# A nanobody against a DUF5071 domain

The binder covers a mostly helical surface of a DUF5071 domain-containing protein from Paenibacillaceae, where aromatic side chains lie among acidic and polar ones and a few loop residues join in. The structures are computed, and every effect on binding comes from calculation rather than experiment.

Target sequence: MSNLQQLVPKHKHDLEVINKLRELKNNEVDISSIMDDLFDWLQDINWPVAQELCKVLPRYKADDLLPRIYMVLNSDDECWQYSCIYFLIPNLNTDLLNEVKDELLRIIQNPTPNEVLSEINQVAKEIFESIF

Starting nanobody (VHH, 118 residues): ELQLVESGGGLVQAGGSLTVSCAASGFTLSDYVTHWSRQAPGKERELVATITIDGGTNYADTVKGRFTISRDNAKNTLYLQMNSLKPEDTAMYYCARIGDDRGTFLYWGQGTQVTVSG

This is the structural model for those sequences.
């Protein structure tokens, strides 16, 4: 197994690891095995690594991104959903945006009670209208 | 105890300007993503402007170019400068802080009313 754990932040201010992720060339290293760990760092957008990851992650392939985006959007974890909806999703390319469109519509049209109380449905609506 | 207190609302003529403020206590404003939202009578709450920890800003299309979000870290205060006001900007304006992990996702203030006539 490659030593890919070196590419996972060790703390919320671990921006050197983010720089390493940013400098990877396409297909240079297969990071599929750490993608769950990277998405875990999006759980609090107030963390510096979370904000930077939302800028770096969109360059990776659909098979790595979409399963985790789908899981976050259905997690009922409003802080995680907020990071994904407001900071990650707007940076996705058009093909990926079209793939997540129905999940944004679910949050807008059929929100969970927690999504209503936290107003994640309003965040999703604003982002949806800015993109589509 | 966390508090967000909005102020500076009032009645203003269409085309005019107004700045609303949000004084924060119980936490350091610049450690959090914060935003302004508004709610007009009979409408859903609308996200208006967001400022990130590093100072990046984002705006709803309906206010882009007219509104400016900013903060004064020394006063622990968030601002929304509103220019070229329109009657459709009439709303209760709320500031909010994005929660970090311990309960309420969004901490809201009580709101300040902005009324645009003309």
């Amino acid at each position: 197994m490659s030593n890919l754990q070196q590419l996972v932040p060790k703390h919320k201010h671990d921006l050197e690891v983010i720089n390493k992720l940013r400098e990877l060339k396409n297909n240079e290293v297969d990071i599929s095995s750490i993608m769950d760990d990277l998405f875990d760092w999006l759980q609090d957008i107030n963390w510096p690594v979370a904000q930077e990851l939302c800028k770096v992650l969109p360059r990776y392939k659909a098979d790595d991104l979409l399963p985790r985006i789908y899981m976050v959007l259905n997690s009922d974890d409003e802080c995680w959903q907020y990071s994904c909806i407001y900071f990650l999703i707007p940076n996705l390319n058009t093909d990926l945006l079209n793939e997540v469109k129905d999940e944004l519509l679910r949050i807008i049209q059929n929100p969970t009670p927690n999504e209503v109380l936290s107003e994640i449905n309003q965040v999703a609506k604003e982002i949806f209208e800015s993109i589509f | 105890e966390l508090q967000l207190v909005e102020s500076g609302g009032g009645l203003v003529q269409a085309g005019g300007s107004l700045t609303v403020s949000c004084a924060a206590s119980g936490f350091t404003l610049s450690d959090y993503v914060t935003h302004w939202s508004r709610q007009a009578p009979g409408k859903e709450r609308e996200l208006v402007a967001t400022i990130t920890i590093d100072g990046g800003t984002n705006y709803a299309d309906t206010v882009k170019g007219r509104f400016t979000i900013s903060r004064d870290n020394a006063k622990n205060t968030l601002y929304l400068q509103m220019n070229s006001l329109k009657p459709e900007d009439t709303a209760m304006y709320y500031c909010a802080r994005i929660g970090d992990d311990r309960g309420t996702f969004l901490y809201w203030g009580q709101g300040t009313q902005v009324t645009v006539s003309g």

Numbering runs sequentially along each chain and follows no antibody scheme. Each trial edits the incumbent, the best design so far, and is compared with it.

## Around the binding loops

Trial 1. Where D31S is made in CDR1, predicted affinity slips. D31 only grazes target N46, and the serine variant cannot be placed reliably on the target, so the contacts do not explain the loss. The starting design remains the incumbent.

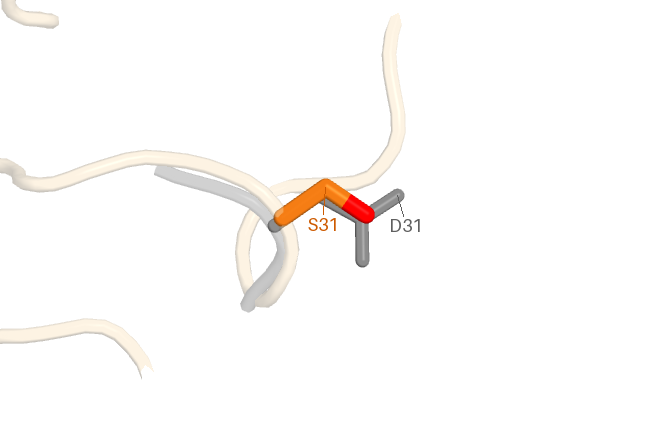
D31S, with no target residue near enough to draw; close-ups show the old side chain in gray, the new one in orange and target residues in blue. These views use one predicted model apiece and draw its polar contacts as dashes; some don't hold up in repeat predictions, and the text doesn't count them.

Trial 2. The predicted affinity of the CDR2 variant N58R, set against the incumbent, comes out ahead. N58 hydrogen-bonds to target Y86 and rests against it. Arginine bonds to the backbone of Y86, keeps the packing and extends to target P90 and I127. That wider coverage plausibly accounts for the gain, and N58R is carried forward.

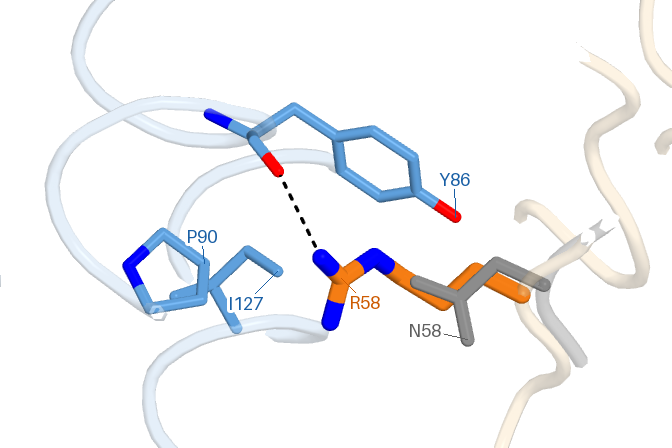
N58R with target Y86, P90 and I127.

Trial 3. Introduced into CDR3, L106R is an improvement for modelled binding. Leucine hardly reaches target S118, whereas arginine hydrogen-bonds to the backbone of S118 and E119. A long, positive hydrogen-bond donor seems well matched to this acidic stretch of helix. L106R joins N58R in the incumbent.

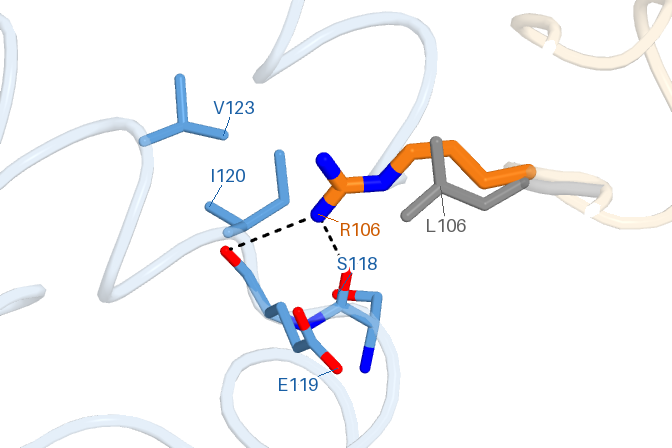
L106R with target S118, E119, I120 and V123.

## Facing target Y86 and the N46 loop

Trial 4. Against the target, T52L with R58N, both in CDR2, makes for a far worse predicted binder. Position 52 touches target F87 as either residue. Asparagine at 58 still meets target Y86 but gives up the bond to its backbone and the contact with P90, and binder E44 loses target Q122. Undoing N58R probably contributes, though neither edit's share is isolated. Both are dropped.

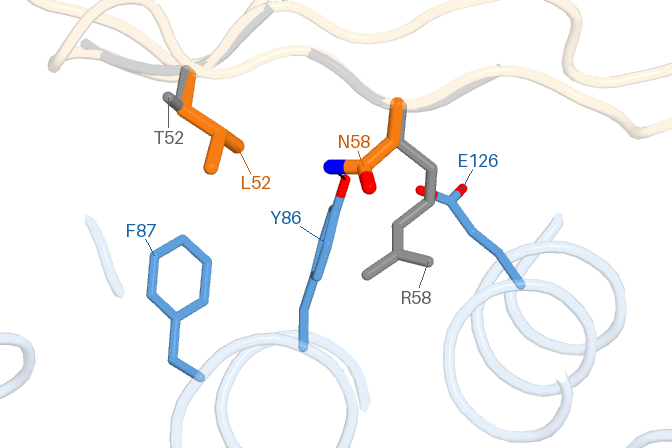
R58N and T52L with target Y86, F87 and E126, the old binder laid onto the new pose.

Trial 5. Once R58N and the CDR3 edit I98L are in the sequence, affinity is expected to be far lower. In the incumbent, R58 holds target Y86 and P90, while I98 lies against target Y82 and bonds through its own backbone to N46. The variant has no trustworthy pose to show which contacts fail, and it is set aside.

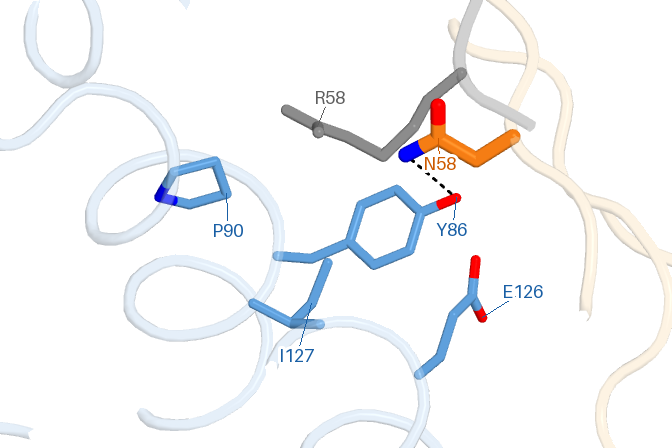
R58N with target Y86, P90, E126 and I127.

Trial 6. By the model's reckoning, the CDR1 variant V33W is a far weaker binder than the incumbent. V33 nestles against target I45 and F87, and its backbone hydrogen-bonds to N46. No dependable structure emerges with tryptophan, whose large ring may not fit a space that suits valine. V33 stays.

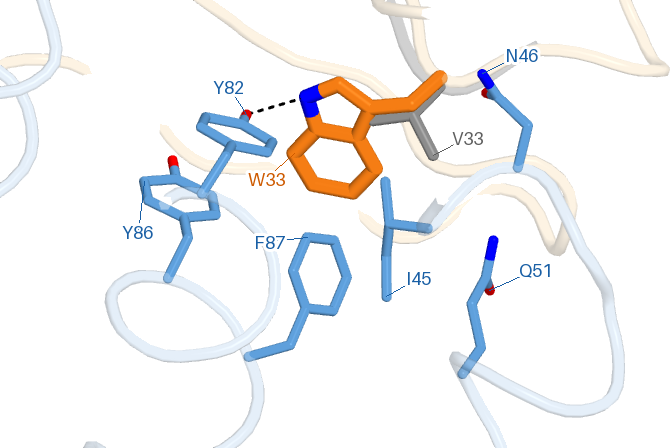
V33W with target I45, N46, Q51, Y82, Y86 and F87.

Trial 7. Where I98L is made alone, predicted affinity falls steeply. Leucine still touches target Y82, but the backbone hydrogen bond to target N46 disappears, as does the packing of binder R45 against target E119. Isoleucine branches right beside the backbone, and that shape may hold the loop where the bond can form. I98 is retained.

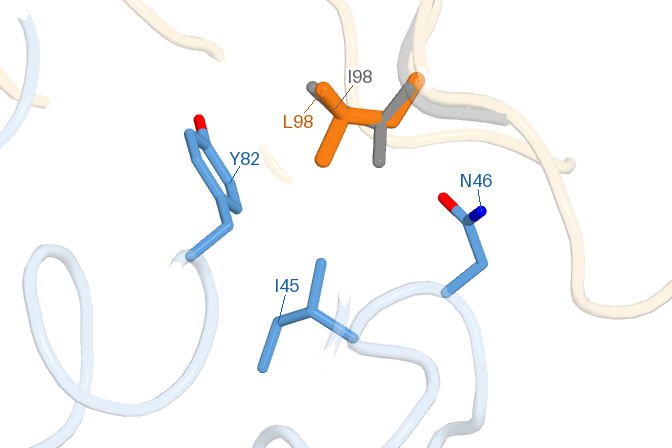
I98L with target I45, N46 and Y82.

Trial 8. The computed affinity of the R58T variant comes out far behind the incumbent's. Threonine keeps contact with target Y86 but neither bonds to its backbone nor touches P90. It appears too short to replace what arginine supplies, so the incumbent stands.

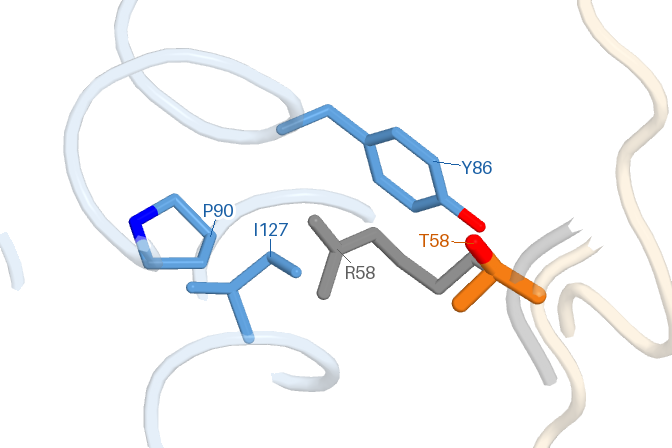
R58T with target Y86, P90 and I127.

Trial 9. Introduced into CDR1, Y32D is a large setback for predicted binding. Y32 leans on target N46; aspartate keeps that contact and even adds a hydrogen bond, while binder R106 loses its bond to the backbone of target S118. Trading a broad ring for a negative charge near an acidic surface may cost more than the new bond returns. Y32 stays.

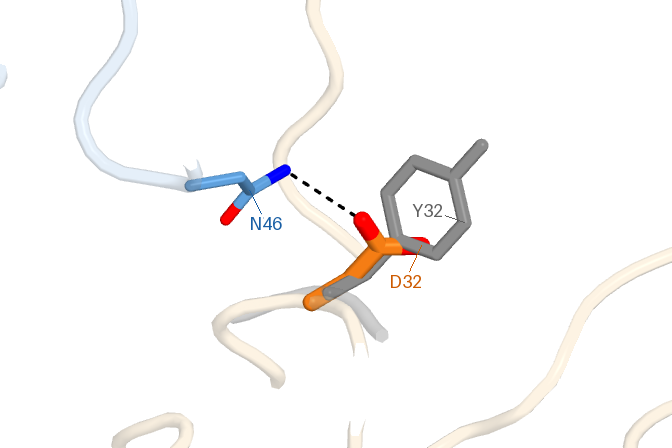
Y32D with target N46.

Trial 10. Against the target, R58W with R106L makes for a much worse binder in the model. The edits remove two arginines that bond to the target backbone, one at Y86 and the other at S118 and E119. The variant's placement is uncertain, and the effect of tryptophan cannot be separated from that of reversing L106R. Neither edit is kept.

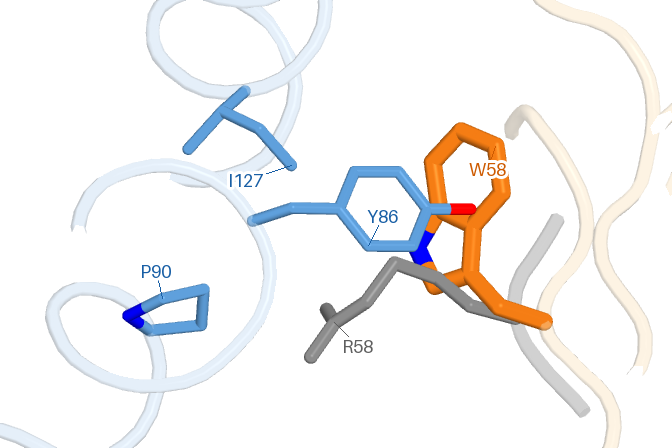
R58W with target Y86, P90 and I127.

Trial 11. Once I53N and R58I are in CDR2, affinity is predicted to be higher. I53 simply rests against target N46, whereas asparagine hydrogen-bonds to the backbone of N46 and to Q51. At 58, isoleucine gives up target P90 and the bond to the Y86 backbone, and lies against both Y86 and F87.

The framework contacts change too. Binder L47 gains packing with target V123 and a backbone hydrogen bond to E126, and binder D61 bonds to target S130. In exchange, binder E44 loses its hydrogen bond to target Q122, binder D54 its salt bridge with target K55, and binder F105 its contact with target S118. An amide facing polar groups and a hydrocarbon facing rings both make chemical sense, but neither edit can be credited alone. Both are carried forward with R106.

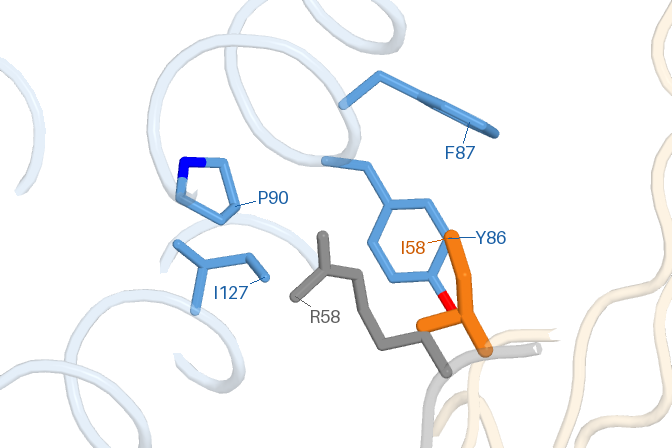
R58I with target Y86, F87, P90 and I127.

## CDR3 along the helix bearing target Y82

Trial 12. By the model's reckoning, I98L on this new incumbent gives a weaker binder. As in trial 7, leucine keeps target Y82 and loses the backbone bond to N46. The same loss in two backgrounds supports the idea that branching matters here, beyond hydrophobicity. I98 stays.

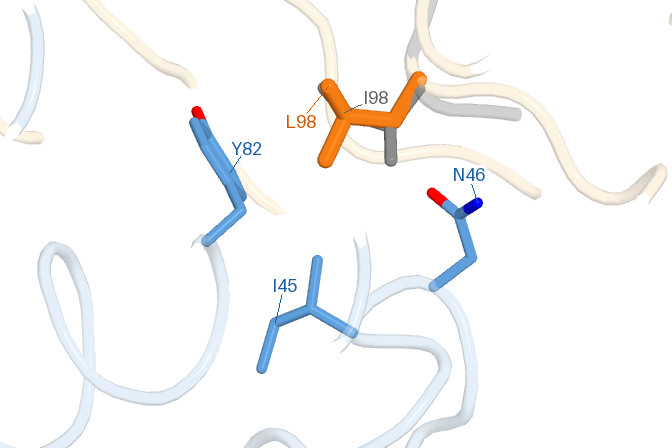
I98L beside target I45, N46 and Y82.

Trial 13. Where F105I is made in CDR3, computed affinity drops sharply. The phenylalanine spans target E78, C79, Y82 and I120, of which isoleucine retains only Y82. Binder V33 gains contact with target F87, but binder L47 and D61 lose their links to target V123, E126 and S130. The broad ring probably helps seat the whole nanobody, and it is kept.

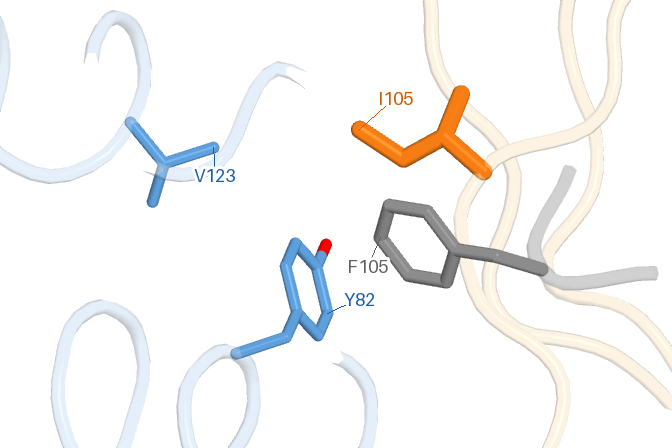
F105I with target Y82 and V123, the old binder laid onto the new pose.

Trial 14. The modelled affinity of the CDR3 variant D100Y, set against the incumbent, comes out behind. D100 only brushes target D44 and N46. Tyrosine finds target C79, but binder D61 loses its hydrogen bond to target S130. The added bulk may shift the binder, although the contacts leave the cause unclear. D100 remains.

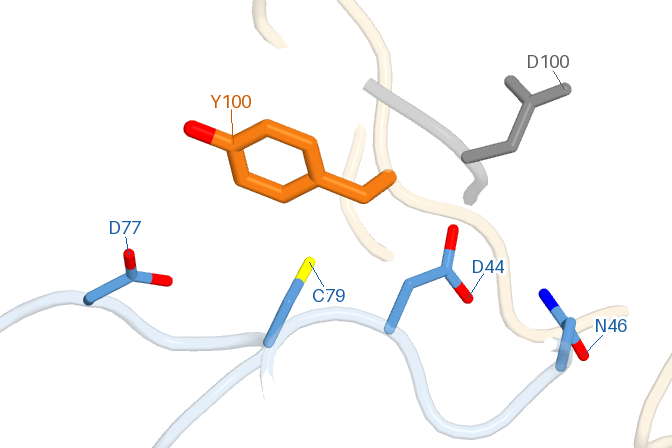
D100Y with target D44, N46, D77 and C79.

## Polar contacts at target Y86, Q43 and D77

Trial 15. Introduced together, T50V in CDR2 and R102N in CDR3 are a major setback for predicted binding. Valine resembles threonine in shape and still touches target Y86, but has no hydroxyl to hydrogen-bond with it. R102 bonds to target Q43 and forms a salt bridge with D77, whereas asparagine makes no lasting contact. Binder E44 regains its bond to target Q122. Either edit could drive the loss, and both are dropped.

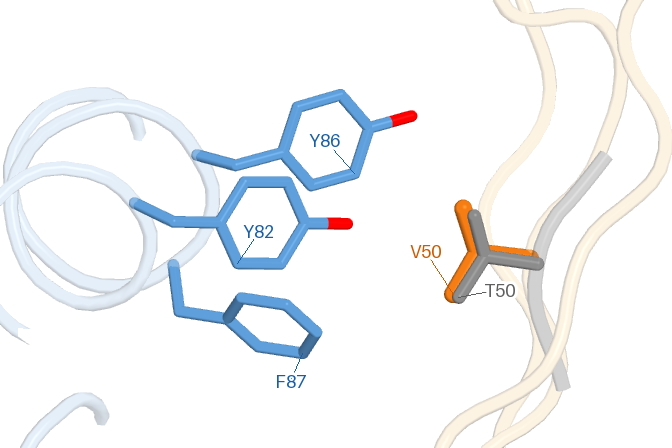
T50V with target Y82, Y86 and F87.

Trial 16. Against the target, T50F makes for a far worse predicted binder. Phenylalanine removes the hydroxyl that bonds to target Y86 and may crowd the target's aromatic side chains, though there is no reliable pose to confirm this. T50 stays.

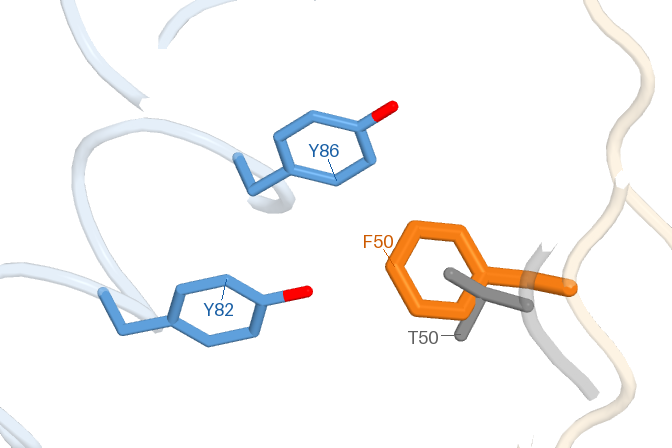
T50F with target Y82 and Y86.

Trial 17. Once T50G and R102K are in the sequence, expected affinity is much lower. Glycine leaves no side chain to meet target Y86. Lysine keeps the positive charge but may not bridge target Q43 and D77 as arginine does. The model settles on no convincing arrangement, the two effects cannot be separated, and the incumbent stands.

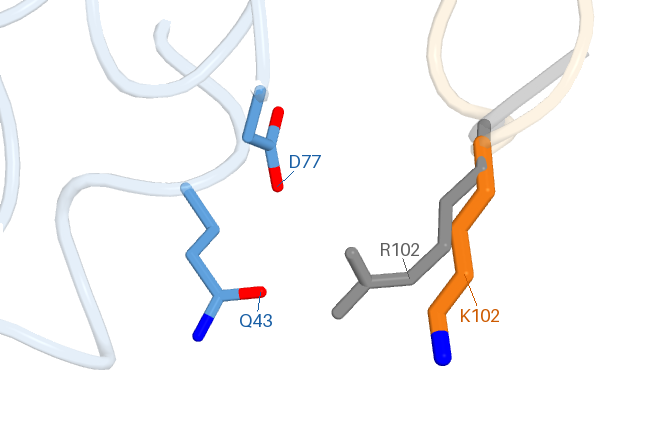
R102K with target Q43 and D77, the variant laid onto the earlier design's pose.

## The whole interface

The best design of the series is that of trial 11. It differs from the start by I53N, N58I and L106R, is predicted to bind far better, and has a confidently modelled interface.

Final sequence: ELQLVESGGGLVQAGGSLTVSCAASGFTLSDYVTHWSRQAPGKERELVATITNDGGTIYADTVKGRFTISRDNAKNTLYLQMNSLKPEDTAMYYCARIGDDRGTFRYWGQGTQVTVSG

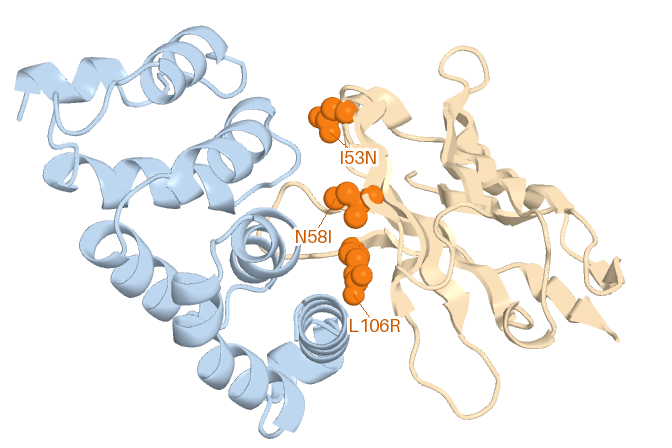
The final complex, with the target in pale blue, the binder in pale orange and the side chains that differ from the start as orange spheres.

The predictions favor closely fitted side chains on the target's aromatic patch of Y82, Y86 and F87. On the binder, that means an aromatic ring at 105, isoleucine at 98, a compact valine at 33 and a small hydroxyl-bearing threonine at 50. At 58, they favor a residue that reaches a neighbor of target Y86 as well: arginine ranks above asparagine and threonine, and isoleucine paired with N53 ranks higher still.

Around that patch, the preferred design hydrogen-bonds to target N46 through the backbones of binder 33, 98 and 99 and through N53, with Y32 packed alongside. Binder R102 and R106 offer long, positive side chains to target D77 and E119, although only the benefit of R106 is tested alone. Framework residues R45, L47 and D61 extend the contact across target E119 to S130.

The predictions argue against large rings at binder 33, 50 and 100, leucine at 98, isoleucine at 105, aspartate at 32 and, for reasons the contacts do not show, serine at 31. They favor keeping the whole set of contacts in register, since one new local contact can come with losses elsewhere.